Biochemist: How does a binder grip strands that mix arginines and a lysine with acidic, aromatic and aliphatic side chains? That is the problem on this cupin from Alphaproteobacteria.

The target sequence: MAEQQYAKSGKPLGPIGTTILFENEHIRVWDISLPPKGHQPLHEHHHPYLIVPVSEGTSVMRWEDGHERQLVDVPGEVKYREASGGPHELFNLEDTEFKSILVEIKSAGSPK

The starting nanobody, numbered sequentially rather than by an antibody scheme: EVQLVESGGGLVQAGGSLRLSCVASGIDSGLNDMAWYRQPPGNERDWVATIEGRHTLYADSVKGRFTVSRDNAKNTLYLQMNSLEPEDTATYYCWDESKDIWGQGTLVTVSS

Predicted structure:
Amino acid sequence: MAEQQYAKSGKPLGPIGTTILFENEHIRVWDISLPPKGHQPLHEHHHPYLIVPVSEGTSVMRWEDGHERQLVDVPGEVKYREASGGPHELFNLEDTEFKSILVEIKSAGSPK
Amino acid sequence: EVQLVESGGGLVQAGGSLRLSCVASGIDSGLNDMAWYRQPPGNERDWVATIEGRHTLYADSVKGRFTVSRDNAKNTLYLQMNSLEPEDTATYYCWDESKDIWGQGTLVTVSS
């Protein structure tokens, strides 16, 4: 059984993505799929990562302090982020499926 | 090491314009996702605008009046603020979302 993870605030954390597509000692690749108007619960990144949008549309990120910002997703427009941003959640604003690929970048020689 | 410094704030009458600058120093890698936030006196920090790849996004309250832009040669993010109103009074912050780095802020006061 995987152990439940919690933010520093005490709130429960969900997974980084929906399904692990690939993993080795260098990277972990996630599929992130949300239904129309779907929600990815609060999660926290512990590695730098790339986001590769697959679906087109808009979404909203929300952080624990309540601030939000709107995102635009354009297929193939890759984004890079450091892990230090803290826990956040994602809301799909479209009436269509949200789909993105997320690639976590692990340190070399650290297969966990 | 990486620092963001905002400037261009000040006192302006309603209906006026200001241009804010955010200069990044200590950059050793390219970064594309930048945002402006503001914190009105006695209130929470609010998202204002984002430049993300080739896209710009705006909060509804500023759409049509504010324009975010970036000069990569100068490592500078700009916020052009037109048709200013007293409710735009706030300390304005730039944020490098990829590196999760905030500037110290620049105060904008809009008088009636």

Structural biologist: Every structure and outcome here is a model's prediction, not a laboratory measurement. Each trial is compared with the baseline, the best design so far.

Biochemist: Swapped residues are the binder's, and their partners the target's. The first trial is H55D/L57F in CDR2, where H55 touches V74 and hydrogen-bonds to E77, and L57 rests on L71 and V72.

Structural biologist: Computed binding goes down sharply, with no reliable pose. Aspartate may repel E77, or phenylalanine may crowd its neighbours.

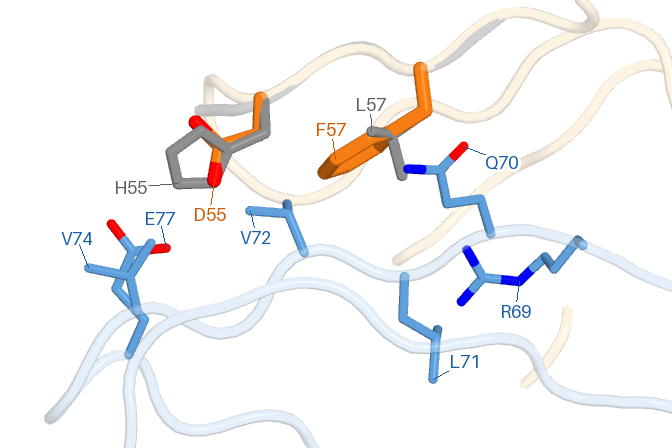
H55D/L57F laid onto the earlier pose near V72 and E77, with old side chains gray, new ones orange and target residues blue. In every panel, a dashed line is a polar contact in that particular model; some don't hold up in repeat predictions, and the text doesn't count them.

Biochemist: What about E97D/S98E in CDR3? E97 forms salt bridges with R69 and R81, while S98 hydrogen-bonds to the backbone of Y80 and E82.

Structural biologist: The pair is expected to reduce affinity. D97 keeps both bridges, but E98 only leans on Y80, and framework W47 leaves R69. The missing hydrogen bonds may contribute.

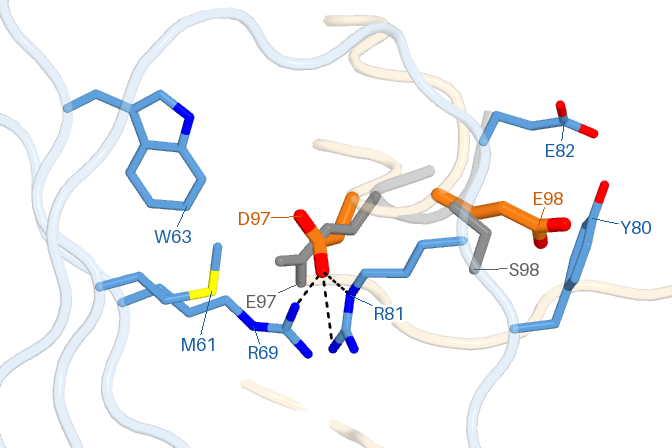
E97D/S98E near R69, Y80, R81 and E82.

Biochemist: And D33E/L57F? D33, in CDR1, pairs with R81, and L57 lies against L71 and V72.

Structural biologist: It is much less likely to bind, by the model, which cannot place it confidently. F57 features in both unplaced variants, making it suspect, though it is never tested alone.

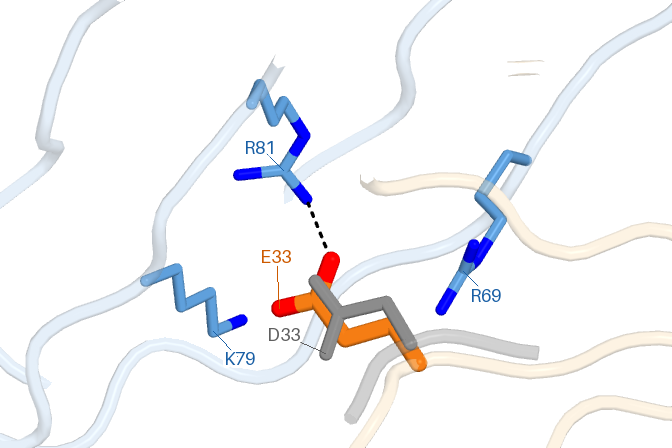
D33E near R69, K79 and R81.

Biochemist: Next is S98D alone, replacing the serine that bonds to Y80 and E82.

Structural biologist: Computed binding goes up, making this the baseline. D98 lies against E82 and hydrogen-bonds through its backbone to S84. Binder W102 reaches H67, though E97 loses its R81 bridge. The loop may simply sit better.

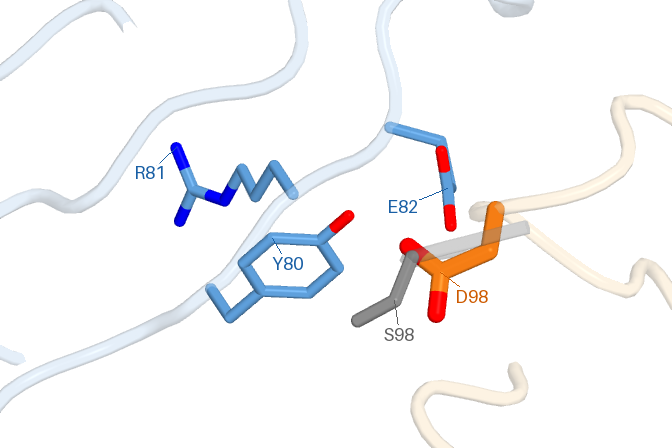
S98D beside Y80, R81 and E82.

Biochemist: Then H55R/L57V? H55 now touches V72 and hydrogen-bonds to E77, while L57 still meets L71 and V72.

Structural biologist: This is expected to enhance affinity, and both swaps carry forward. Each new residue touches V72, and R55 forms a salt bridge with E77. Charge pairing plausibly helps, but valine may share the credit.

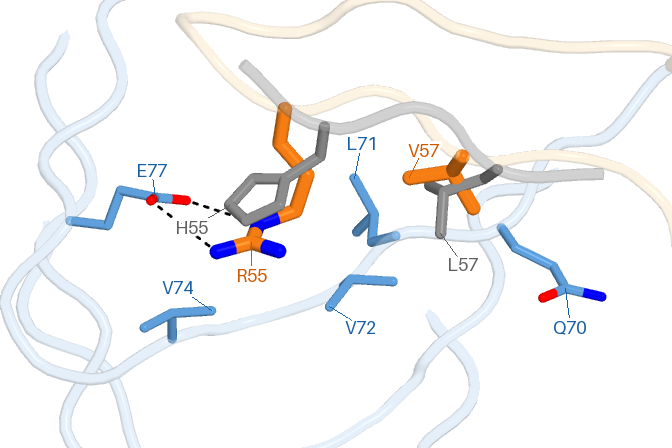
H55R/L57V near V72, V74 and E77.

Biochemist: How does E52G/V57I fare? CDR2's E52 bridges R69, K79 and R81, and V57 touches V72.

Structural biologist: By the model, it is far less likely to bind, and no dependable pose emerges. Stripping a carboxylate from that basic cluster seems costly, although isoleucine cannot be cleared.

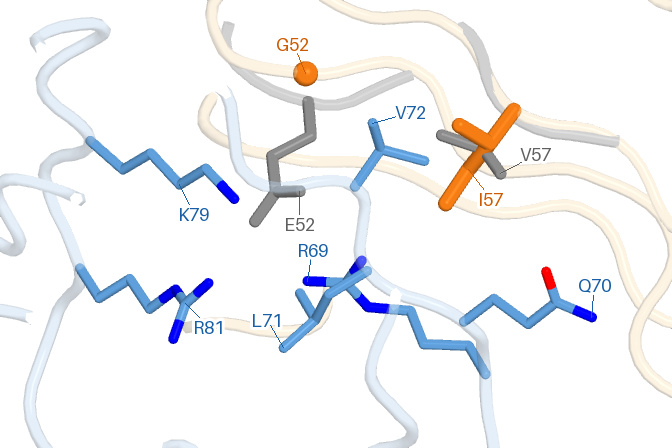
E52G/V57I laid onto the earlier pose near R69, V72, K79 and R81.

Biochemist: D100E lengthens a CDR3 residue that sits against G85.

Structural biologist: Computed binding goes down steeply. E100 adds a hydrogen bond to the G86 backbone, and E97 regains R81, but the binder loses E52's bridge to R81, W95's contact with W63 and D98's bond to E82. The extra length may displace the loop.

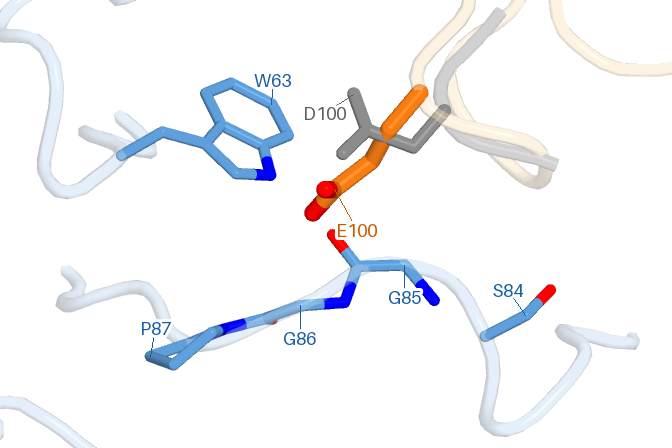
D100E near S84, G85 and G86.

Biochemist: Consider N32D/D98S. N32 in CDR1 grazes Y80, and D98 hydrogen-bonds with the backbone of E82 and with S84.

Structural biologist: That is expected to reduce affinity greatly. D32 has no lasting partner, while S98 loses the E82 bond, keeps S84 and gains a bond to G85. Undoing S98D probably contributes, but these contacts hardly explain so large a drop.

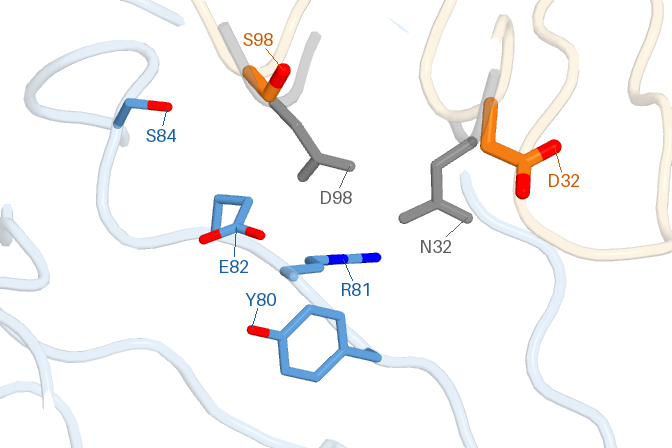
N32D/D98S near Y80, E82 and S84.

Biochemist: What of W95F, where the CDR3 tryptophan lies against W63 and H67?

Structural biologist: The variant is far less likely to bind, by the model, and its placement is uncertain. The larger indole may be needed to span both rings or to support the binder's own loop.

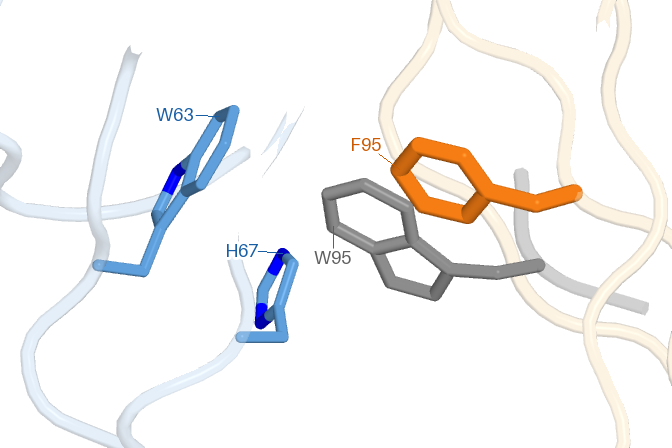
W95F beside W63 and H67.

Biochemist: E52N/D100N turns two acids into amides, one facing R69, K79 and R81, the other G85.

Structural biologist: Computed binding goes down heavily, leaving no trustworthy pose. As with glycine, losing the charge at 52 is a plausible cause, though again a second swap comes along.

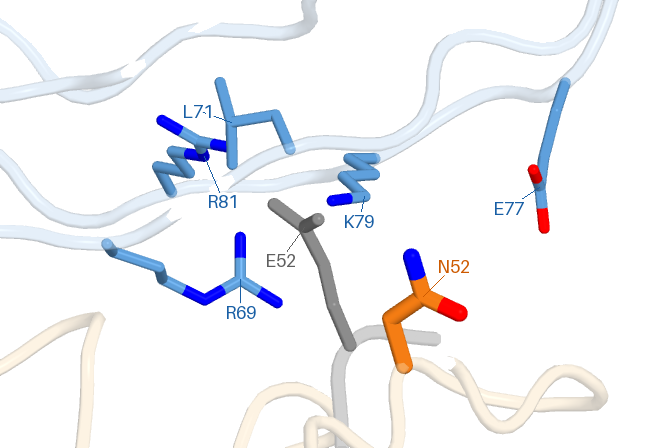
E52N near R69, K79 and R81.

Biochemist: And D100Q, at that same contact with G85?

Structural biologist: It is expected to reduce affinity substantially. Q100 still meets G85, and E97 regains R81, but binder W47 and T50 leave R69, and R55 approaches the like-charged K79. Glutamine is as long as glutamate, suggesting that length is the trouble.

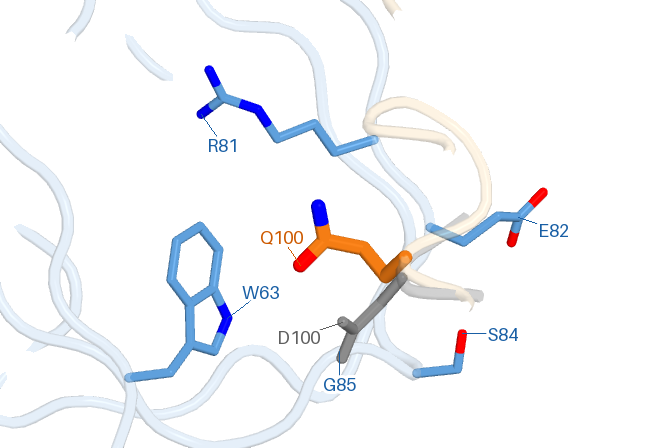
D100Q near S84 and G85, with the old binder laid onto the new pose.

Biochemist: R55S replaces the arginine that touches V72 and pairs with E77.

Structural biologist: The model finds it less likely to bind. Serine hydrogen-bonds to E77 but offers neither the salt bridge nor the V72 contact, so arginine's charge and reach probably count.

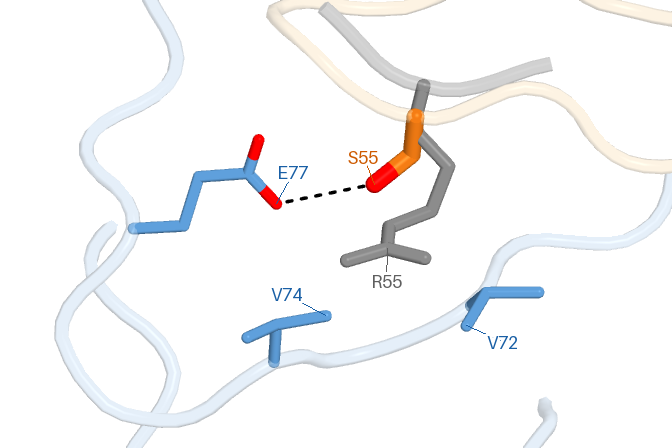
R55S near V72, V74 and E77.

Biochemist: What happens with E97G/D100E? E97 rests on W63 and bridges R69, and D100 meets G85.

Structural biologist: Computed binding goes down a long way. G97 makes no stable contact, and E100 stays on G85. Binder D33 picks up R69 as E52 loses it, and D98's bond to E82 disappears. D100E alone already does badly, so glycine's share is unclear.

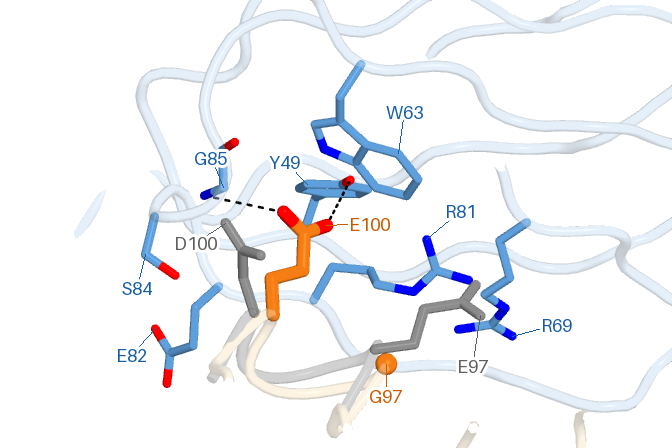
E97G/D100E near W63, R69 and G85, with the old binder laid onto the new pose.

Biochemist: Take N32T/W95E, changing the light contact with Y80 and the packing against W63 and H67.

Structural biologist: This is expected to reduce affinity severely, and the model settles on no convincing arrangement. Trading indole for carboxylate could suffice, given W95F, but threonine's effect is unknown.

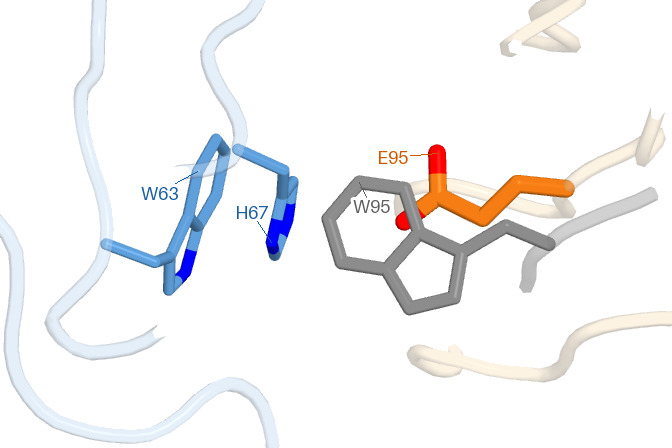
W95E beside W63 and H67.

Biochemist: How about G53N/D100N? G53 in CDR2 has no consistent partner, and D100 touches G85.

Structural biologist: By the model, it is more likely to bind, and becomes the baseline. N53 has no steady partner either, and N100 keeps G85. Binder D33 gains a bridge to R69 and R54 settles against E77, while E52 loses R81 and nears the like-charged E77. These mixed changes don't explain the gain, and neither swap is isolated. Still, N100 can be accommodated, which points toward E52N in the earlier pairing.

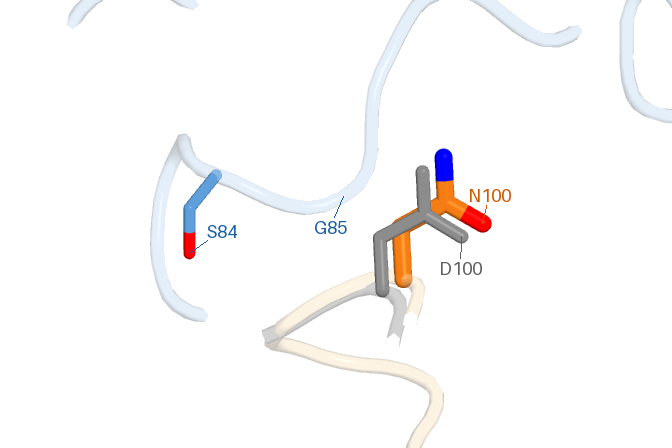
D100N beside S84 and G85.

Biochemist: And D98S/K99R? D98 now contacts R81, E82, S84 and G85, while neighbouring K99 just brushes S84.

Structural biologist: Computed binding goes down. S98 keeps E82 and G85 but loses R81 and S84, and R99 only skims the target loop. Binder N32 and Y37 lose contacts with Y80 and E68. This fits the earlier preference for D98, though arginine may contribute.

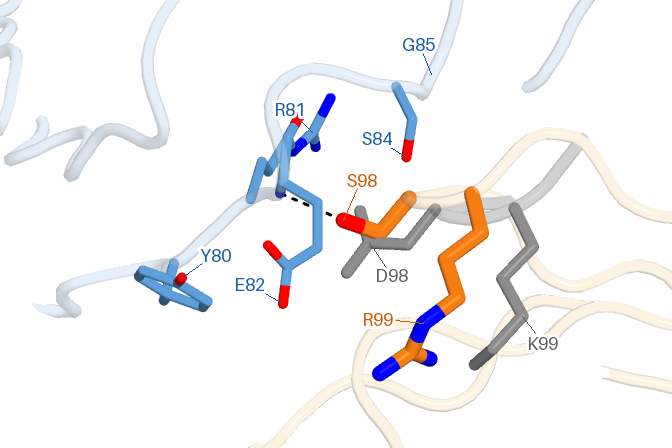
D98S/K99R near R81, E82, S84 and G85.

Biochemist: Which design comes out best overall?

Structural biologist: The one carrying G53N/H55R/L57V/S98D/D100N. Its predicted interface is confident, and it is much more likely to bind than the start, by the model.

Its sequence: EVQLVESGGGLVQAGGSLRLSCVASGIDSGLNDMAWYRQPPGNERDWVATIENRRTVYADSVKGRFTVSRDNAKNTLYLQMNSLEPEDTATYYCWDEDKNIWGQGTLVTVSS

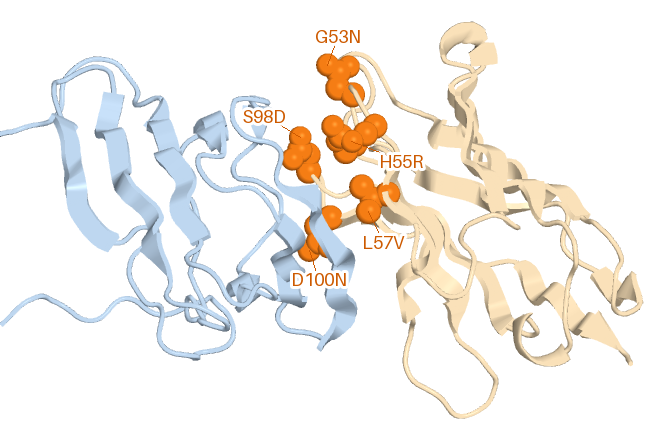
The final complex, target pale blue and binder pale orange, with side chains that differ from the start as orange spheres.

Biochemist: So what does this target want?

Structural biologist: The predictions favor acids at binder positions 33, 52 and 97, facing the target's R69, K79 and R81, although none is swapped alone. They favor arginine at 55 for E77 and tryptophan at 95 against W63 and H67, with framework Y37, W47 and W102 covering the stretch from H67 to Q70. Valine suits 57 beside V72. Along the target's E82 to G85 loop, they favor aspartate at 98 and a short side chain, asparagine or aspartate, at 100. They argue against shrinking W95, shortening R55 to serine or lengthening residue 100 and, less certainly, against neutralizing E52 or putting phenylalanine at 57.